The binder covers a surface formed by helices and loops on a conserved protein from Parvibaculaceae. Hydrophobic side chains and glycines make up much of this patch, with several positively charged residues among them.

Target sequence: MILPADLPYLRWVLLKLLASQGGGYWAADGSLARGLDAIGFGASMAQVRAGLFWLADVSAAEIKTAGENVSARLTQAGLDVVEGRQLVPGIKKPLHLDLEE

Starting binder, 79 residues in three helices: MSEEEKEEKKIDLLIDVAIKAPVLRDVGLHEEAERLLKILEKIKRGGGNLEPLTEEEKEEYERLRSLAQEVIEEAKRNQ

In silico complex, binder last:
């Protein structure tokens, strides 16, 4: 679980994970959570889903549900954010990632 | 290159590798996903770049990355 003050960084990292897969790919929330965990940016599934819904509310991502599963894909607006062409209050690029074990 | 740009490159690399392991796992390529995660750990320990990898590890990294990208592209064609 990450702290509330780090939620803007979580949103940015979620967008970056989506962008790394390219446009048109629907990423499952579980796969995004595993990606976050692998880089040491551990968030609960509740935080991952809340981040995705938050991003969808500002049109930076699209959400698709299948039963209880949530999937997301990047929008053009989300791409503009991660590439620095757009600033959205509530999304913040981290200055670094913790690389220690 | 500025220090900020160097850090962005490290973040980009780490994120790219980290999300591709679940992609491989999702299609049943569990051993491949685990090998990619081991490579990710070596990249992390080396400060976020490919320098710590042997040439054999770099070749395996590229193979695994390409395999994951093929899985992604095939999934997009089926949507």
């Amino acid at each position: 679980m990450i702290l509330p003050a780090d939620l803007p960084y979580l949103r940015w990292v979620l967008l970056k994970l989506l962008a790394s897969q390219g446009g048109g790919y629907w990423a499952a929330d579980g796969s995004l959570a595993r990606g976050l965990d692998a880089i040491g940016f551990g968030a609960s599934m509740a935080q991952v889903r809340a981040g995705l819904f938050w991003l969808a509310d500002v049109s930076a991502a699209e959400i698709k549900t299948a039963g209880e599963n949530v999937s997301a894909r990047l929008t053009q607006a989300g791409l503009d954010v991660v590439e620095g062409r757009q600033l959205v209050p509530g999304i913040k690029k981290p200055l670094h990632l913790d690389l220690e074990e | 290159m500025s220090e900020e740009e160097k850090e962005e490159k490290k973040i980009d690399l780490l994120i790219d590798v980290a999300i591709k392991a679940p992609v491989l796992r999702d299609v049943g390529l569990h051993e491949e996903a685990e090998r990619l995660l081991k490579i990710l750990e070596k990249i992390k320990r080396g400060g976020g770049n490919l320098e710590p990898l042997t040439e054999e590890e770099k070749e395996e990294y590229e193979r695994l990355r390409s395999l994951a990208q093929e899985v992604i592209e095939e999934a997009k064609r089926n949507q």

Binder helix 1 runs from target K93, H96 and W12, past K16 and L17, to S31 and R34. Helix 2 meets target A38, and helix 3 rests against the target loop around Y25. All structures and effects here are computed rather than measured, with each outcome reflecting how a predicted interface is rated. Each variant changes the incumbent, the best binder so far, and is compared with it.

## Variant 1: A18I

A18I makes the modelled interaction much weaker. Binder A18, in helix 1, lies against target G35, where the absence of a side chain allows a close approach. Isoleucine probably does not fit, although no reliable bound structure emerges to confirm a clash.

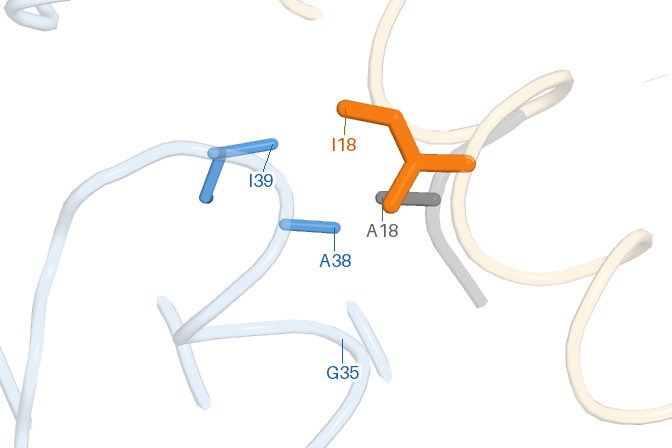
A18I is shown near target G35, A38 and I39, with the old side chain gray, the new one orange and target residues blue. Each close-up shows one of several predicted models, with close polar atoms joined by dashes; the description keeps to bonds found in a majority of the models.

## Variant 2: E8I

With E8I in helix 1, the modelled interaction gets weaker. Glutamate lies along target K93 and forms a salt bridge with it, whereas isoleucine only grazes the lysine. Elsewhere, binder D26 gains a salt bridge to target R34, but binder D16 loses its hydrogen bond to target S20. The losses appear to outweigh the gain.

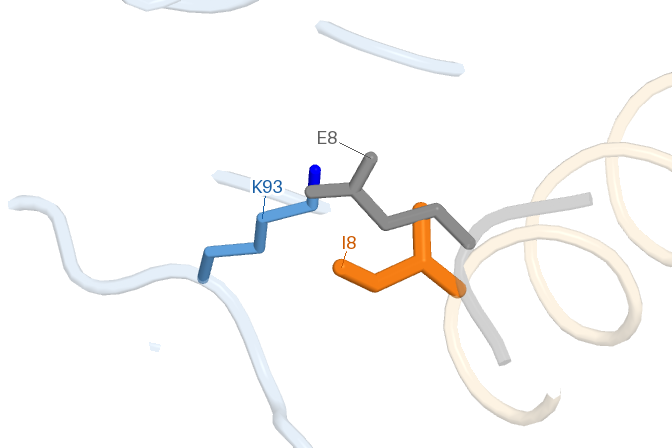
E8I is shown beside target K93.

## Variant 3: Y61F

Y61F, which removes a hydroxyl from helix 3, weakens the modelled interaction. Neither ring makes lasting contact with the target. The hydrogen bond from binder D16 to target S20 disappears, suggesting an indirect effect that local contacts do not explain.

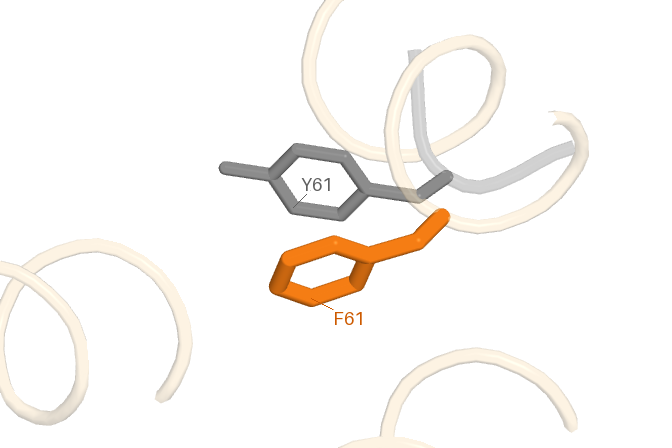
Y61F is shown with no target residue close enough to draw.

## Variant 4: I11M

The modelled interaction gets stronger with I11M. In helix 1, isoleucine touches target W12, H96 and L97, while methionine settles against W12, P94 and L97. Its longer, unbranched side chain may follow this largely nonpolar surface more closely. Binder D26 also gains a salt bridge to target R34. This variant replaces the starting design as the incumbent.

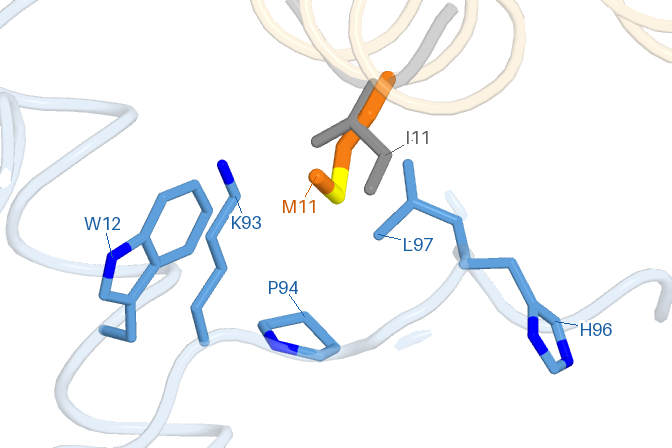
I11M is shown among target W12, K93, P94, H96 and L97.

## Variant 5: E7Y/K76R

E7Y/K76R leaves the modelled interaction much weaker. In helix 1, tyrosine extends glutamate's contact with target H96 to L95 and L97, and hydrogen bonds to the L97 backbone. In helix 3, however, arginine merely brushes target G24 and Y25, where lysine lies snugly. Binder D26 also trades its bonds to target S31 and R34 for one to Y25, and binder L14 leaves target L97. Either change could be responsible, and added contacts at one position clearly do not guarantee a better interface.

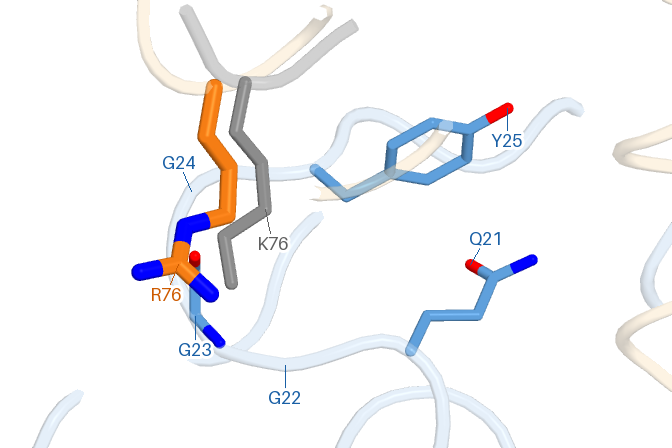
K76R is shown beside target Q21, G22, G23, G24 and Y25.

## Variant 6: P22N/D26N

Together, P22N/D26N greatly weaken the modelled interaction. Both incumbent residues sit in helix 1, where P22 touches target S31, and D26 hydrogen bonds to S31 and pairs with target R34. The variant cannot be placed reliably on the target. Losing a nonpolar contact, a negative charge or both may be the cause.

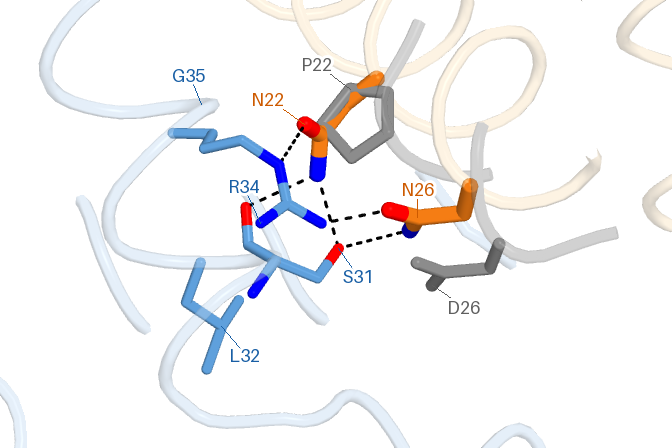
P22N/D26N is shown near target S31, L32, R34 and G35.

## Variant 7: R45Y/I72M

R45Y/I72M gives a weaker modelled interaction. Position 45, in helix 2, has no persistent target contact with either side chain. In helix 3, methionine touches target Q21 and Y25 just as isoleucine does. Binder P22 gains contact with target R34, while binder D16 loses its bond to target S20. That loss may matter, but it cannot be assigned to either change.

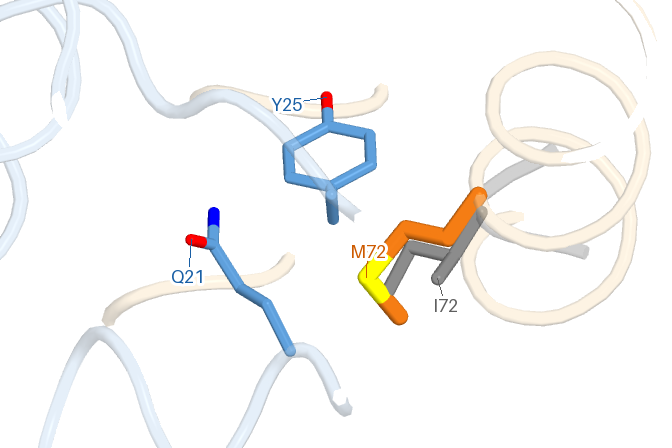
I72M is shown against target Q21 and Y25.

## Variant 8: K6R

K6R leaves the modelled interaction essentially unchanged. It preserves the positive charge at a helix 1 position where neither residue engages the target. The incumbent still carries only I11M.

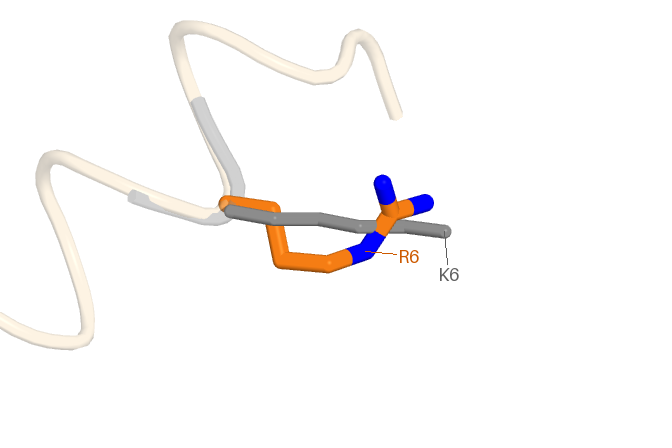
K6R is shown with no target residue within drawing range.

## Variant 9: L14V/K20L

The modelled interaction holds about level with L14V/K20L, both in helix 1. Binder L14 touches target L97, and valine adds I39 and L99. Binder K20 only skims target S20, and its replacement has no regular partner. Despite further contacts at neighbouring binder positions, the rearranged packing seems to offer no net advantage, and the pair is not kept.

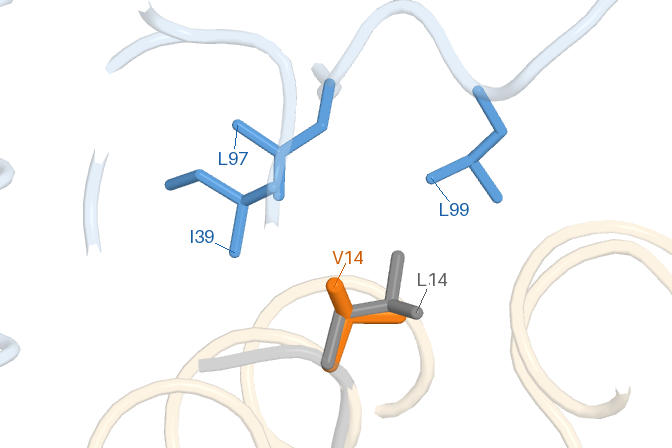
L14V is shown near target I39, L97 and L99.

## Variant 10: A18I

A18I, now made alongside M11, again leaves the modelled interaction much weaker. Alanine's close fit against target G35 gives way to a complex with no dependable arrangement. The repetition supports the inference that there is little room here.

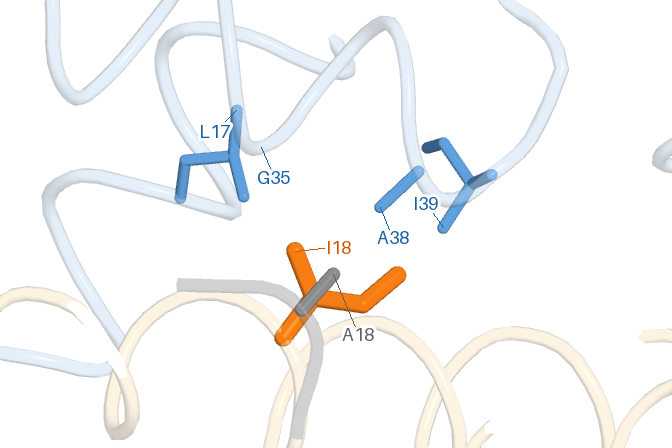
A18I is shown among target L17, G35, A38 and I39.

## Variant 11: E7D

Shortening a helix 1 side chain through E7D weakens the modelled interaction. Glutamate rests against target H96, but aspartate scarcely reaches H96 or L95. Since the charge is preserved, the missing methylene group is the likely explanation.

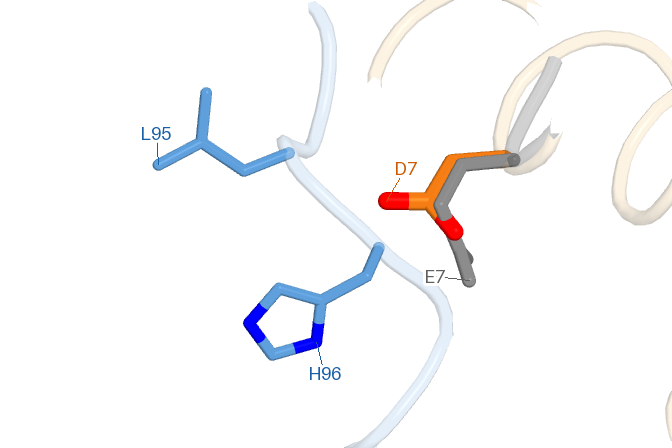
E7D is shown beside target L95 and H96.

## Variant 12: P22T

P22T makes little difference to the modelled interaction. Threonine retains proline's contact with target S31 and adds R34, while binder I19 loses touch with target L32. These shifts may offset each other, and the incumbent keeps proline.

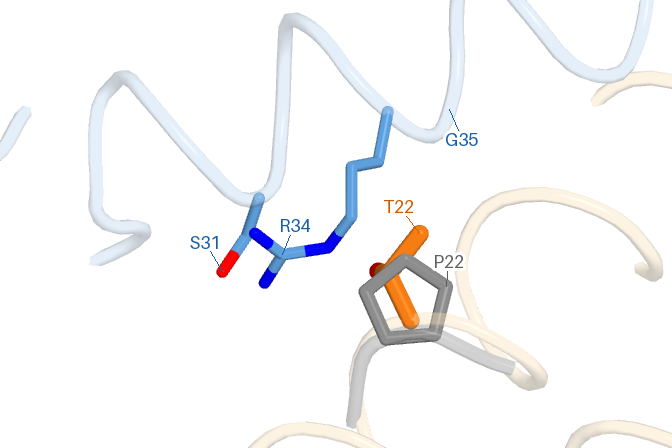
P22T is shown near target S31, R34 and G35.

## Variant 13: D12K

The charge reversal D12K makes the modelled interaction much weaker. Binder D12, in helix 1, forms a salt bridge with target K16. Lysine holds no target contact and probably repels K16. A new contact between binder Q79 and target W26 does not compensate.

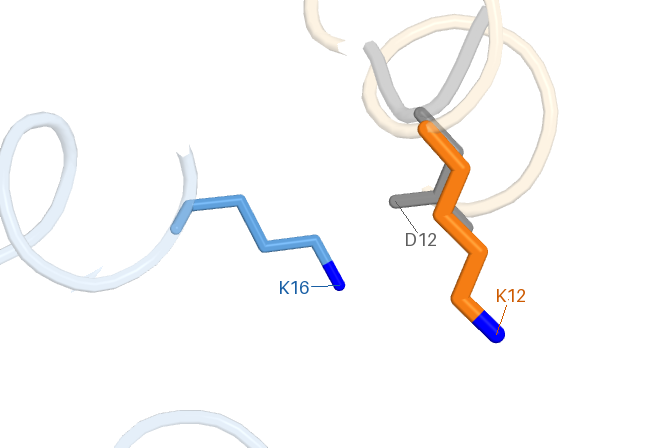
D12K is shown beside target K16.

## Variant 14: D12T

D12T strengthens the modelled interaction. Threonine also gives up the salt bridge, but it both hydrogen bonds to target K16 and lies against it, while binder I15 gains contact with target L97. Lysine has a hydrocarbon stem as well as a charged tip, so a partner with methyl and hydroxyl groups may suit it better than charge alone. D12T joins I11M in the incumbent.

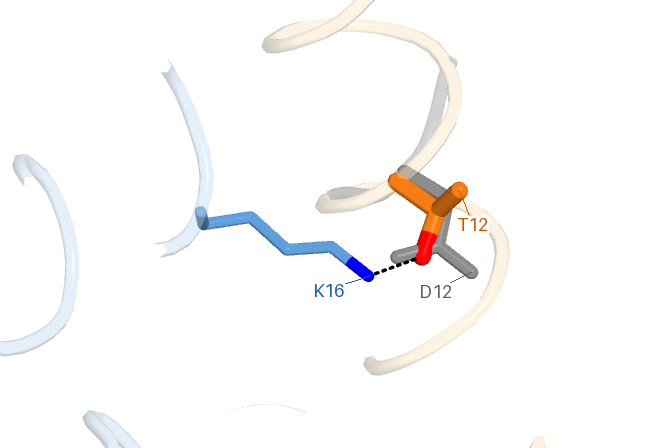
D12T is shown beside target K16.

## Variant 15: K6R

Repeated on this incumbent, K6R again leaves the modelled interaction about the same. Neither lysine nor arginine finds a consistent partner on the target, and K6 stays.

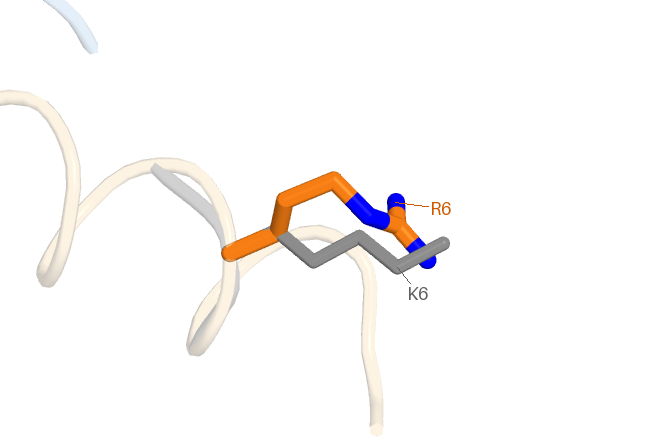
K6R is shown with no target residue near enough to include.

## Variant 16: K9A/P22V

With K9A/P22V in helix 1, the modelled interaction becomes stronger. Position 9 has no sustained target contact before or after. Valine keeps proline's contact with target S31, adds R34 and supplies the backbone NH that proline lacks. Threonine does likewise without benefit, so any advantage may come from valine's greater hydrophobicity or from alanine stabilizing the helix.

Contacts also shift along the helix. Binder E4 gains a salt bridge to target K93, binder I15 exchanges target L97 for V13, and binder A18 loses contact with target G35. Binder R25 no longer sits close to the like charge of target R34. Both changes are kept, though neither can be credited alone.

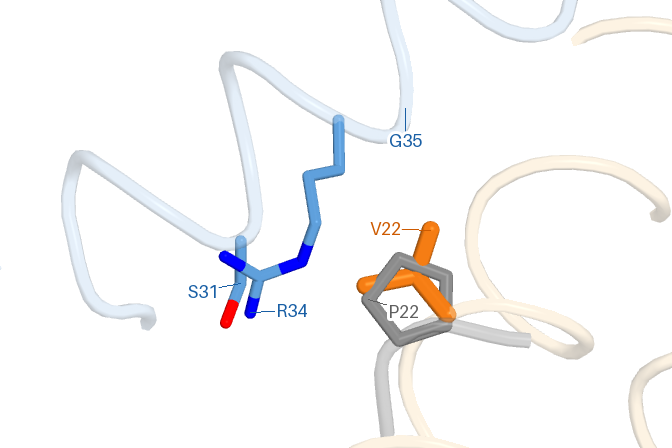
P22V is shown near target S31, R34 and G35.

## The resulting binder

The best design overall carries K9A/I11M/D12T/P22V. Its interface is confidently predicted, and its modelled interaction is much stronger than that of the starting binder.

Final sequence: MSEEEKEEAKMTLLIDVAIKAVVLRDVGLHEEAERLLKILEKIKRGGGNLEPLTEEEKEEYERLRSLAQEVIEEAKRNQ

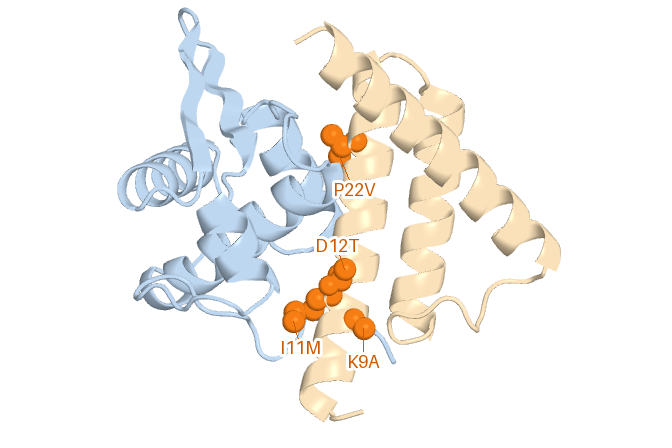
The final complex is shown with the target pale blue, the binder pale orange and the side chains of K9A/I11M/D12T/P22V as orange spheres.

The predictions favor a hydrophobic face on binder helix 1. A flexible methionine at 11 meets target W12, P94 and L97, while binder L14, I15 and I19 cover nearby nonpolar residues, including target L99, V13 and L17. Around this face, they favor glutamates at 7 and 8 for target H96 and K93, and threonine at 12 for target K16. Valine at 22, tested only with alanine at 9, lies against target S31 and R34.

Other contacts support the final model without having been tested singly. Binder E4 pairs with target K93, D16 bonds to target S20, and D26 bonds to target S31 and R34. Binder L40 and K44 meet target A38, while I72, A75 and K76 gather around target Y25 and binder Q79 reaches target W26.

The predictions most clearly disfavor a bulky residue such as isoleucine at 18 and a positive charge at 12. They also argue against shortening E7, replacing E8 with a hydrophobic residue or removing the hydroxyl of Y61, and against the pairs E7Y/K76R, P22N/D26N and R45Y/I72M.